# Side-chain replacements in a minibinder against a bacterial putative pre-16S rRNA nuclease

The starting design is a helical minibinder of 91 residues that lies against a mostly helical face of its target, a putative pre-16S rRNA nuclease from bacteria. All structures and binding outcomes here are computed predictions, and none has been measured experimentally.

Target sequence: MRIMCIDLGTKTIGMAVSDSMGLTAQPVSTIRRKAIEADIAELIGIAREREVERIVVGLPVNMDGTEGPAALATRRFVERLKGHTELPIEFWDERMSTAAVTRVLIDADVSREKRKASVDKLAASYILQGYLDNRRRQKHNGSAQGADGSNNGHGCP

Starting design: MTELERVKLELVEAIDRLNASDDPDDRELAAVLKVMLLPLQANEPSREEAVRLVRELLARPAKSKEARVALAKHALKRAVDAEDEAERRRQ

Predicted structure:
Amino acid sequence: MRIMCIDLGTKTIGMAVSDSMGLTAQPVSTIRRKAIEADIAELIGIAREREVERIVVGLPVNMDGTEGPAALATRRFVERLKGHTELPIEFWDERMSTAAVTRVLIDADVSREKRKASVDKLAASYILQGYLDNRRRQKHNGSAQGADGSNNGHGCP
Amino acid sequence: MTELERVKLELVEAIDRLNASDDPDDRELAAVLKVMLLPLQANEPSREEAVRLVRELLARPAKSKEARVALAKHALKRAVDAEDEAERRRQ
Repeated sequence: MRIMCIDLGTKTIGMAVSDSMGLTAQPVSTIRRKAIEADIAELIGIAREREVERIVVGLPVNMDGTEGPAALATRRFVERLKGHTELPIEFWDERMSTAAVTRVLIDADVSREKRKASVDKLAASYILQGYLDNRRRQKHNGSAQGADGSNNGHGCP
Repeated sequence: MTELERVKLELVEAIDRLNASDDPDDRELAAVLKVMLLPLQANEPSREEAVRLVRELLARPAKSKEARVALAKHALKRAVDAEDEAERRRQ
């Protein structure tokens, strides 16, 4: 399943897609924001080109779990986006996104200039990677919440 | 399976094990390894360096969990430096 993640900013939208196996996130490109309808059209074009089947949106909640102005702006953008696509859209908590990447790079003694470049390119990828890791963990912890043990001829890997 | 795909799979499996742990050192290592996945998406030649660094990291025993975290951070710095150097030479 090909999943796209967006990291909505005031000036840019960062984007990442999953590999075909759904294991790792890859950065794609960054939209320079202009107007919401143009931004959405460009986003949808990329999603179509990459054969995306689901959109994950980083939700920038405050560290205490509450939603501030950025989270509300993200929700408003997604409401408009829903009018332009049939793709499922899911929010993902990004508290461990940019701050976590920056902390790791600081602790690894990466220079300030290299950190800035990496964070700008990597935020959407890091959010998507967290989402993908969580999905695998949910399957591994694996008492199905429903009847998903079908005998209908779909083999396990 | 390509060497790159094998290394990615091994890294993801290690991350999943470490994230299942309650140990803060294991969770810190998982965080470093998650960021390490990203140099593996780079273009050559920096991707080849990142693959080699990850292989060495995963194969090498460490004297403590803290030492493994330090080794992972060092490998990440080298991978980021290699990607940045390759990018500048192309431009």

Binder helix 2 sets V32, V35 and L38 against a hydrophobic patch of target V101, V104 and L122, while its K34 pairs with target D133. Helix 4 runs along the target from L105 to K114, and helix 1 adds a salt bridge from D16 to target R136.

## 1. K73Y

Binder K73, in helix 4, rests against target D107 and A108. With K73Y, the modelled complex seems far more loosely bound, and the starting design remains the current lead. The variant cannot be placed reliably on the target. A rigid, uncharged ring may be a poor substitute for a flexible cation beside an aspartate.

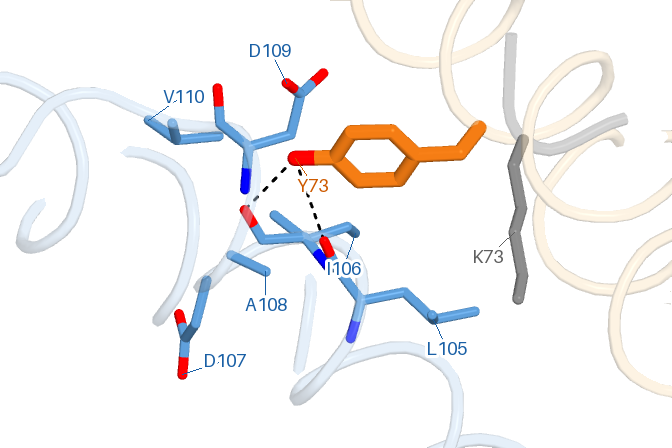
K73Y near target D107, A108 and D109, with the old side chain in gray, the new one in orange and target residues in blue. The close-ups each come from a single predicted structure, whose polar contacts are dashed; only those that persist from model to model count as bonds in the text.

## 2. K34L+L37K

In binder helix 2, K34 touches target Y126 and pairs with D133, while L37 meets target Q129. The K34L+L37K variant is predicted to bind far less avidly than the current lead and is dropped. No dependable binding mode emerges. Losing the salt bridge, putting a charge at a packing position, or both could be responsible.

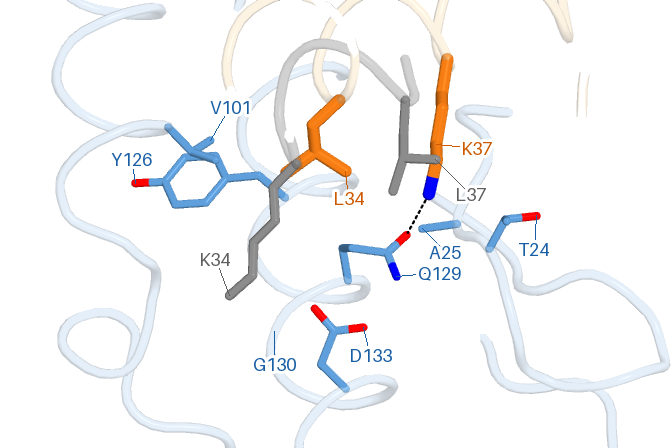
K34L+L37K, with target residues including Y126, Q129 and D133.

## 3. K34Q

Here binder K34, the partner of target Y126 and D133, changes alone. Following K34Q, the binder is expected to hold the target about as tightly as the current lead, which stays in place. Q34 lies against target Y126 and Q129 without the salt bridge, and binder L76 loses contact with target L105. The bridge thus appears dispensable, suggesting that design 2 suffers from more than its loss.

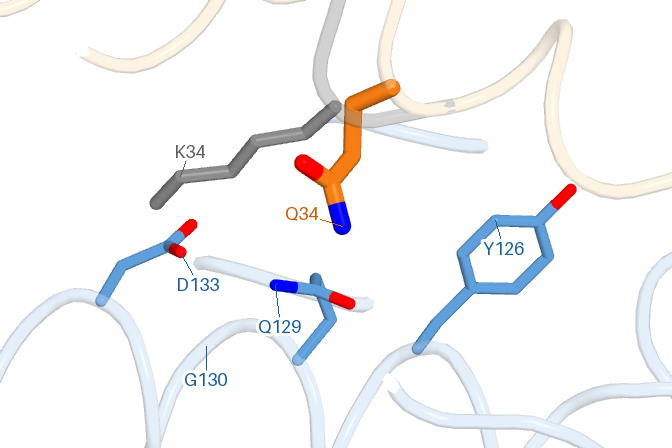
K34Q beside target Y126, Q129, G130 and D133.

## 4. E83R

Binder E83, in helix 4, only grazes target K121. With E83R, the predicted complex seems much more loosely bound, and the replacement is discarded. The binder's position becomes too uncertain to assign contacts. Repulsion between arginine and the target lysine is plausible, although so faint an original contact hardly explains the size of the effect.

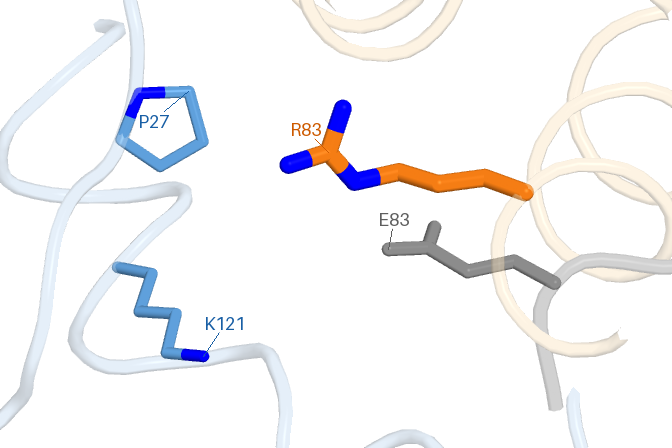
E83R with target P27 and K121.

## 5. P39F

Binder P39, in helix 2, has no consistent contact with the target. The P39F variant is predicted to bind more avidly and becomes the current lead. F39 brushes target S118 and L122, while binder L38 shifts from target L122 to S125 and Q129. Since the ring touches so lightly, part of the gain may come from removing a proline, which interrupts helical hydrogen bonding.

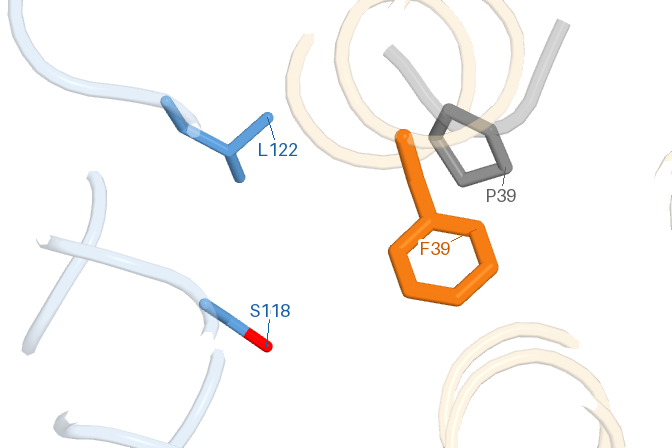
P39F with target S118 and L122.

## 6. K8G+K73M

Binder K8, in helix 1, now skims target Q26, and binder K73 sits against target D107 and A108. Following K8G+K73M, the binder is expected to bind less tightly, so neither replacement is kept. M73 retains both neighbours, and G8 just reaches target T24. Among other shifts, binder E44 gains a salt bridge to target K121 as binder N43 loses its hydrogen bond there. Glycine may weaken the helix and methionine lacks a charge to complement target D107, but these effects cannot be separated.

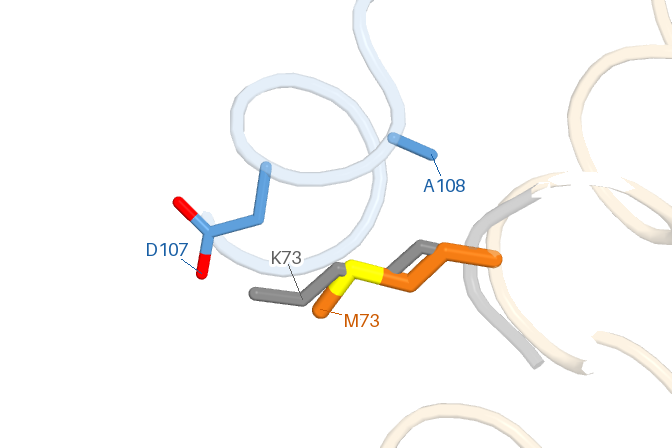
K73M beside target D107 and A108.

## 7. K77I

Binder K77, in helix 4, leans on D109 in a target loop. With K77I, the modelled complex seems far more loosely bound, and lysine stays. I77 contacts target A108 instead, binder F39 settles onto target L122, and binder R90 comes near the similarly charged target K121. The acidic loop residue probably favors a long, positive side chain over a branched hydrophobic one.

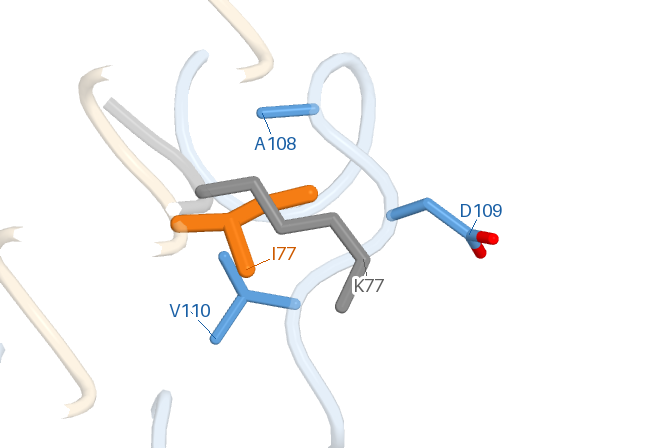
K77I near target A108, D109 and V110.

## 8. L38R

Binder L38, in helix 2, nestles against target S125, Y126 and Q129. The L38R variant is predicted to bind much less avidly than the current lead and is set aside. R38 keeps target Y126 and Q129 and forms a salt bridge with D133. Meanwhile, binder K34 loses its packing against target Y126 and Q129 and lies near the positive target R137. The new ion pair apparently cannot repay the cost of disturbed packing and a partly buried charge.

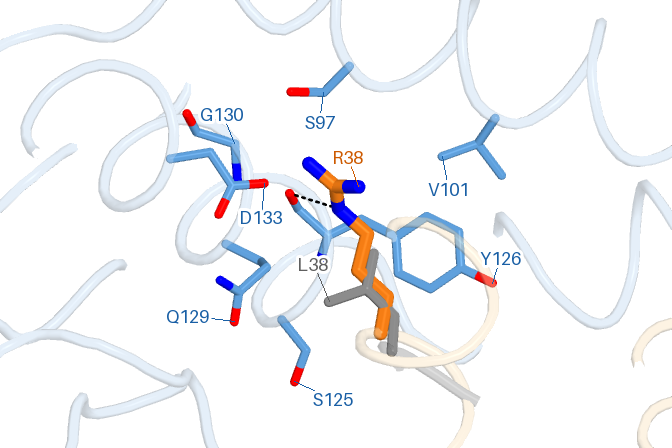
L38R among target residues including S125, Y126, Q129 and D133.

## 9. V35W

Binder V35, in helix 2, covers target V101 and V104. Following V35W, the binder is expected to bind about as tightly as the current lead, which keeps its valine. W35 preserves those contacts, hydrogen-bonds to the backbone of target V101 and reaches target L105, S118, V119, L122 and Y126. The site seems to have room for a large ring, yet the extra contacts bring no clear predicted benefit.

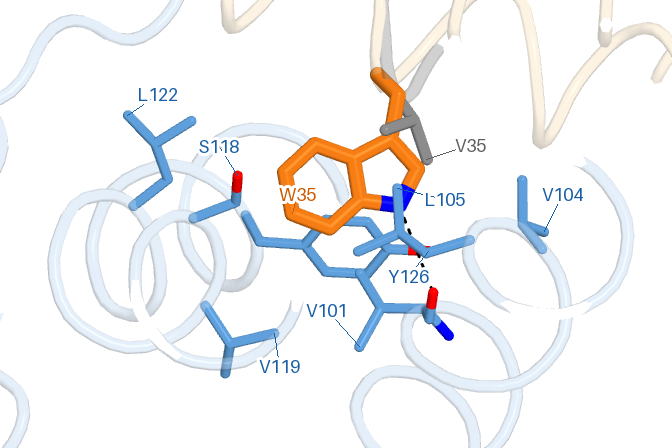
V35W with target residues including V101, V104, L105, L122 and Y126.

## 10. L38V+Q41N

In binder helix 2, L38 contacts target S125, Y126 and Q129. Binder Q41 rests on target A25 and Q26 and hydrogen-bonds to T24 and the A25 backbone. With L38V+Q41N, the computed complex seems more tightly bound, and both replacements join P39F in the current lead.

V38 keeps the leucine's partners and adds target L122, while N41 preserves both hydrogen bonds. Binder V12, L37 and A42 gain contacts with target R136, Q129 and L122, respectively, though binder K34 leaves target Y126. The shorter side chains may let the helix seat more closely, but neither can be credited alone.

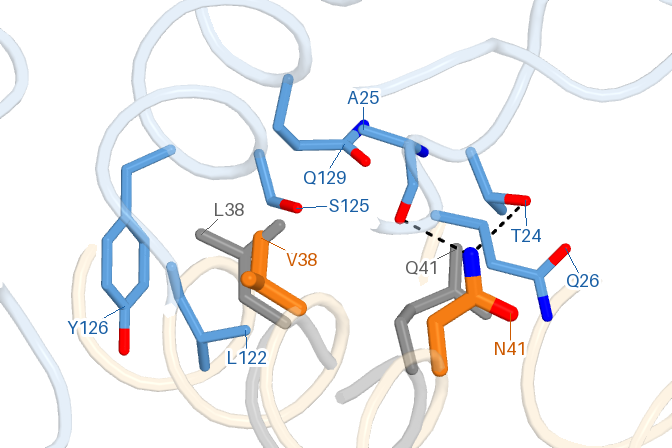
L38V+Q41N with target T24, A25, Q26, L122, S125, Y126 and Q129.

## 11. E44Q+V80E

Binder E44, in a loop, has no stable target partner in the current lead, whereas V80 in helix 4 lies against target V110 and K114. The E44Q+V80E variant is predicted to bind less avidly and is not carried forward. Q44 remains unengaged, E80 only skims target L105, V110 and S118, and binder D81 loses its salt bridge to target K114. The contacts suggest that glutamate fits poorly among nonpolar neighbours, although E44Q may also contribute.

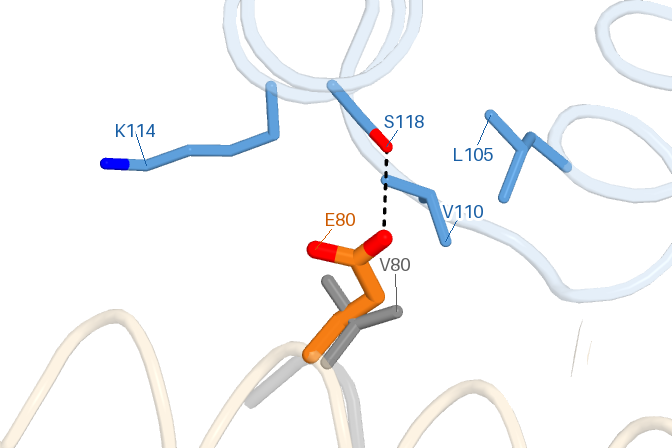
V80E near target L105, V110, K114 and S118.

## 12. V35E

Binder V35 now touches target V101, V104 and Y126. Following V35E, the binder is expected to bind far less tightly, and valine is retained. No trustworthy arrangement of the complex is found. Because tryptophan is tolerated here in design 9, the likely problem is the burial of a carboxylate against a hydrophobic surface, rather than size.

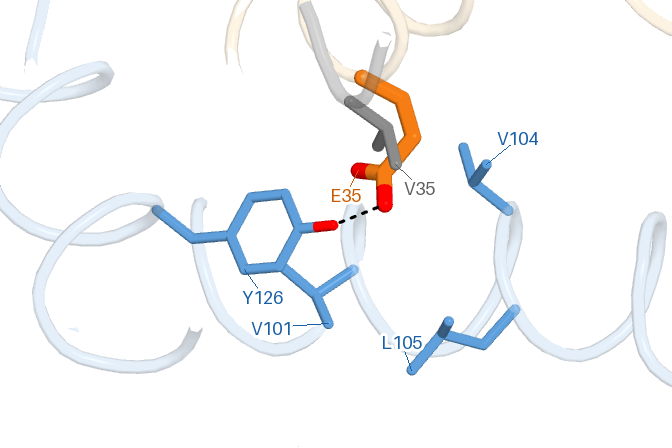
V35E with target V101, V104, L105 and Y126.

## 13. N19S+N41T

Binder N19, in helix 1, lightly contacts target R137. Binder N41 touches target Q26 and hydrogen-bonds to T24 and the A25 backbone. With N19S+N41T, the modelled complex seems about as tightly bound, and the current lead is unchanged. S19 still grazes target R137, while T41 keeps target Q26 but loses both hydrogen bonds. These bonds may add little, perhaps because water can satisfy the same groups.

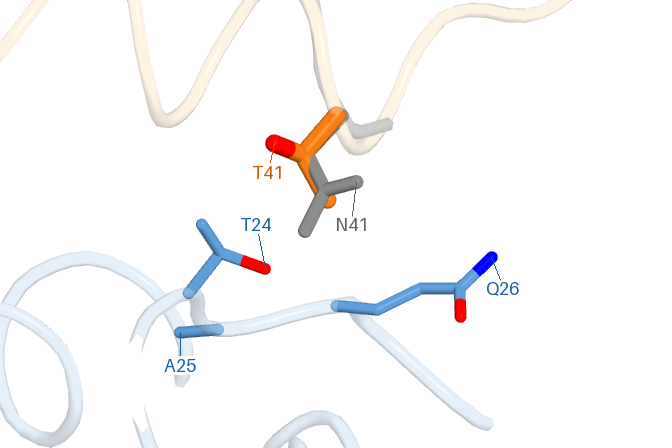
N41T beside target T24, A25 and Q26.

## 14. V38I

Binder V38 sits among target L122, S125, Y126 and Q129. The V38I variant is predicted to bind less avidly than the current lead, so valine stays. I38 has the same partners, and binder K34 regains target Y126. However, binder V32, V35 and A42 lose their contacts with target V104, V101 and L122, respectively. The added carbon may prop helix 2 away from the hydrophobic patch.

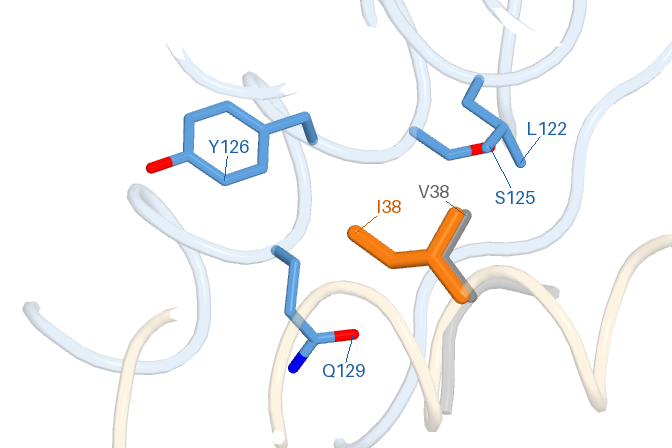
V38I among target L122, S125, Y126 and Q129.

## 15. P45I

Binder P45 lies in a loop and makes no lasting contact with the target. Following P45I, the binder is expected to bind more tightly and becomes the current lead. I45 also stays clear of the target, but binder F39 now presses against target L105, S118 and L122. In helix 4, L76 and V80 lose contact with target L105 and V110, respectively, and D81 loses its salt bridge to target K114. The effect appears indirect, possibly because a less constrained loop lets helix 2 settle differently.

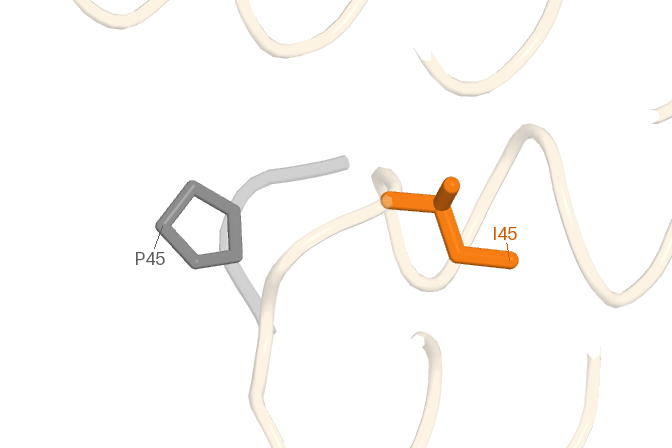
P45I, with the old binder laid onto the new pose and no target residue close enough to be drawn.

## The resulting design and what the predictions favor

The best design overall carries L38V+P39F+Q41N+P45I and is predicted to bind far more tightly than the starting design.

Final design: MTELERVKLELVEAIDRLNASDDPDDRELAAVLKVMLVFLNANEISREEAVRLVRELLARPAKSKEARVALAKHALKRAVDAEDEAERRRQ

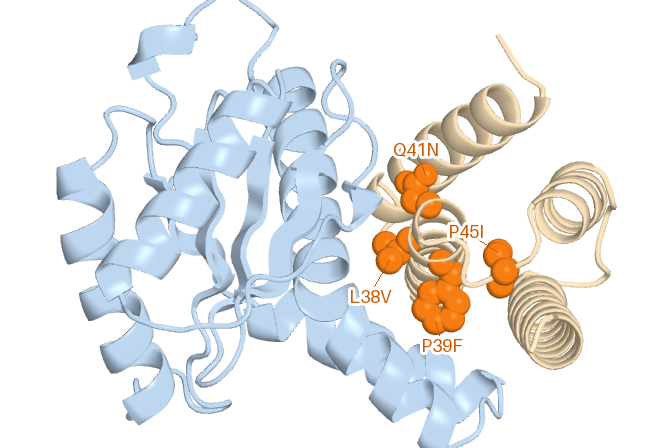
The whole final complex, with the target in pale blue, the binder in pale orange and side chains that differ from the start as orange spheres.

The predictions favor a hydrophobic core on binder helix 2. V32 meets target V104, V35 covers target V101 and V104, V38 fits among target L122, S125, Y126 and Q129, and F39 reaches target L105, S118 and L122. Binder position 35 accepts a large aromatic side chain, whereas position 38 does better with valine than with isoleucine. Replacing the prolines at 39 and 45 is also favored, even though position 45 stays off the target.

Around this core, the predictions favor complementary charges. Binder K73 and K77 face target D107 and D109, D16 pairs with target R136, and E44 and D84 pair with target K114, with E44 also reaching target K121. Binder positions 34 and 41 appear more forgiving and accept other polar side chains.

The predictions disfavor charge in the core, as with glutamate at binder position 35 or arginine at 38, along with hydrophobic replacements for K73 or K77 and arginine at 83. On weaker evidence from paired replacements, binder positions 37 and 80 are best kept nonpolar.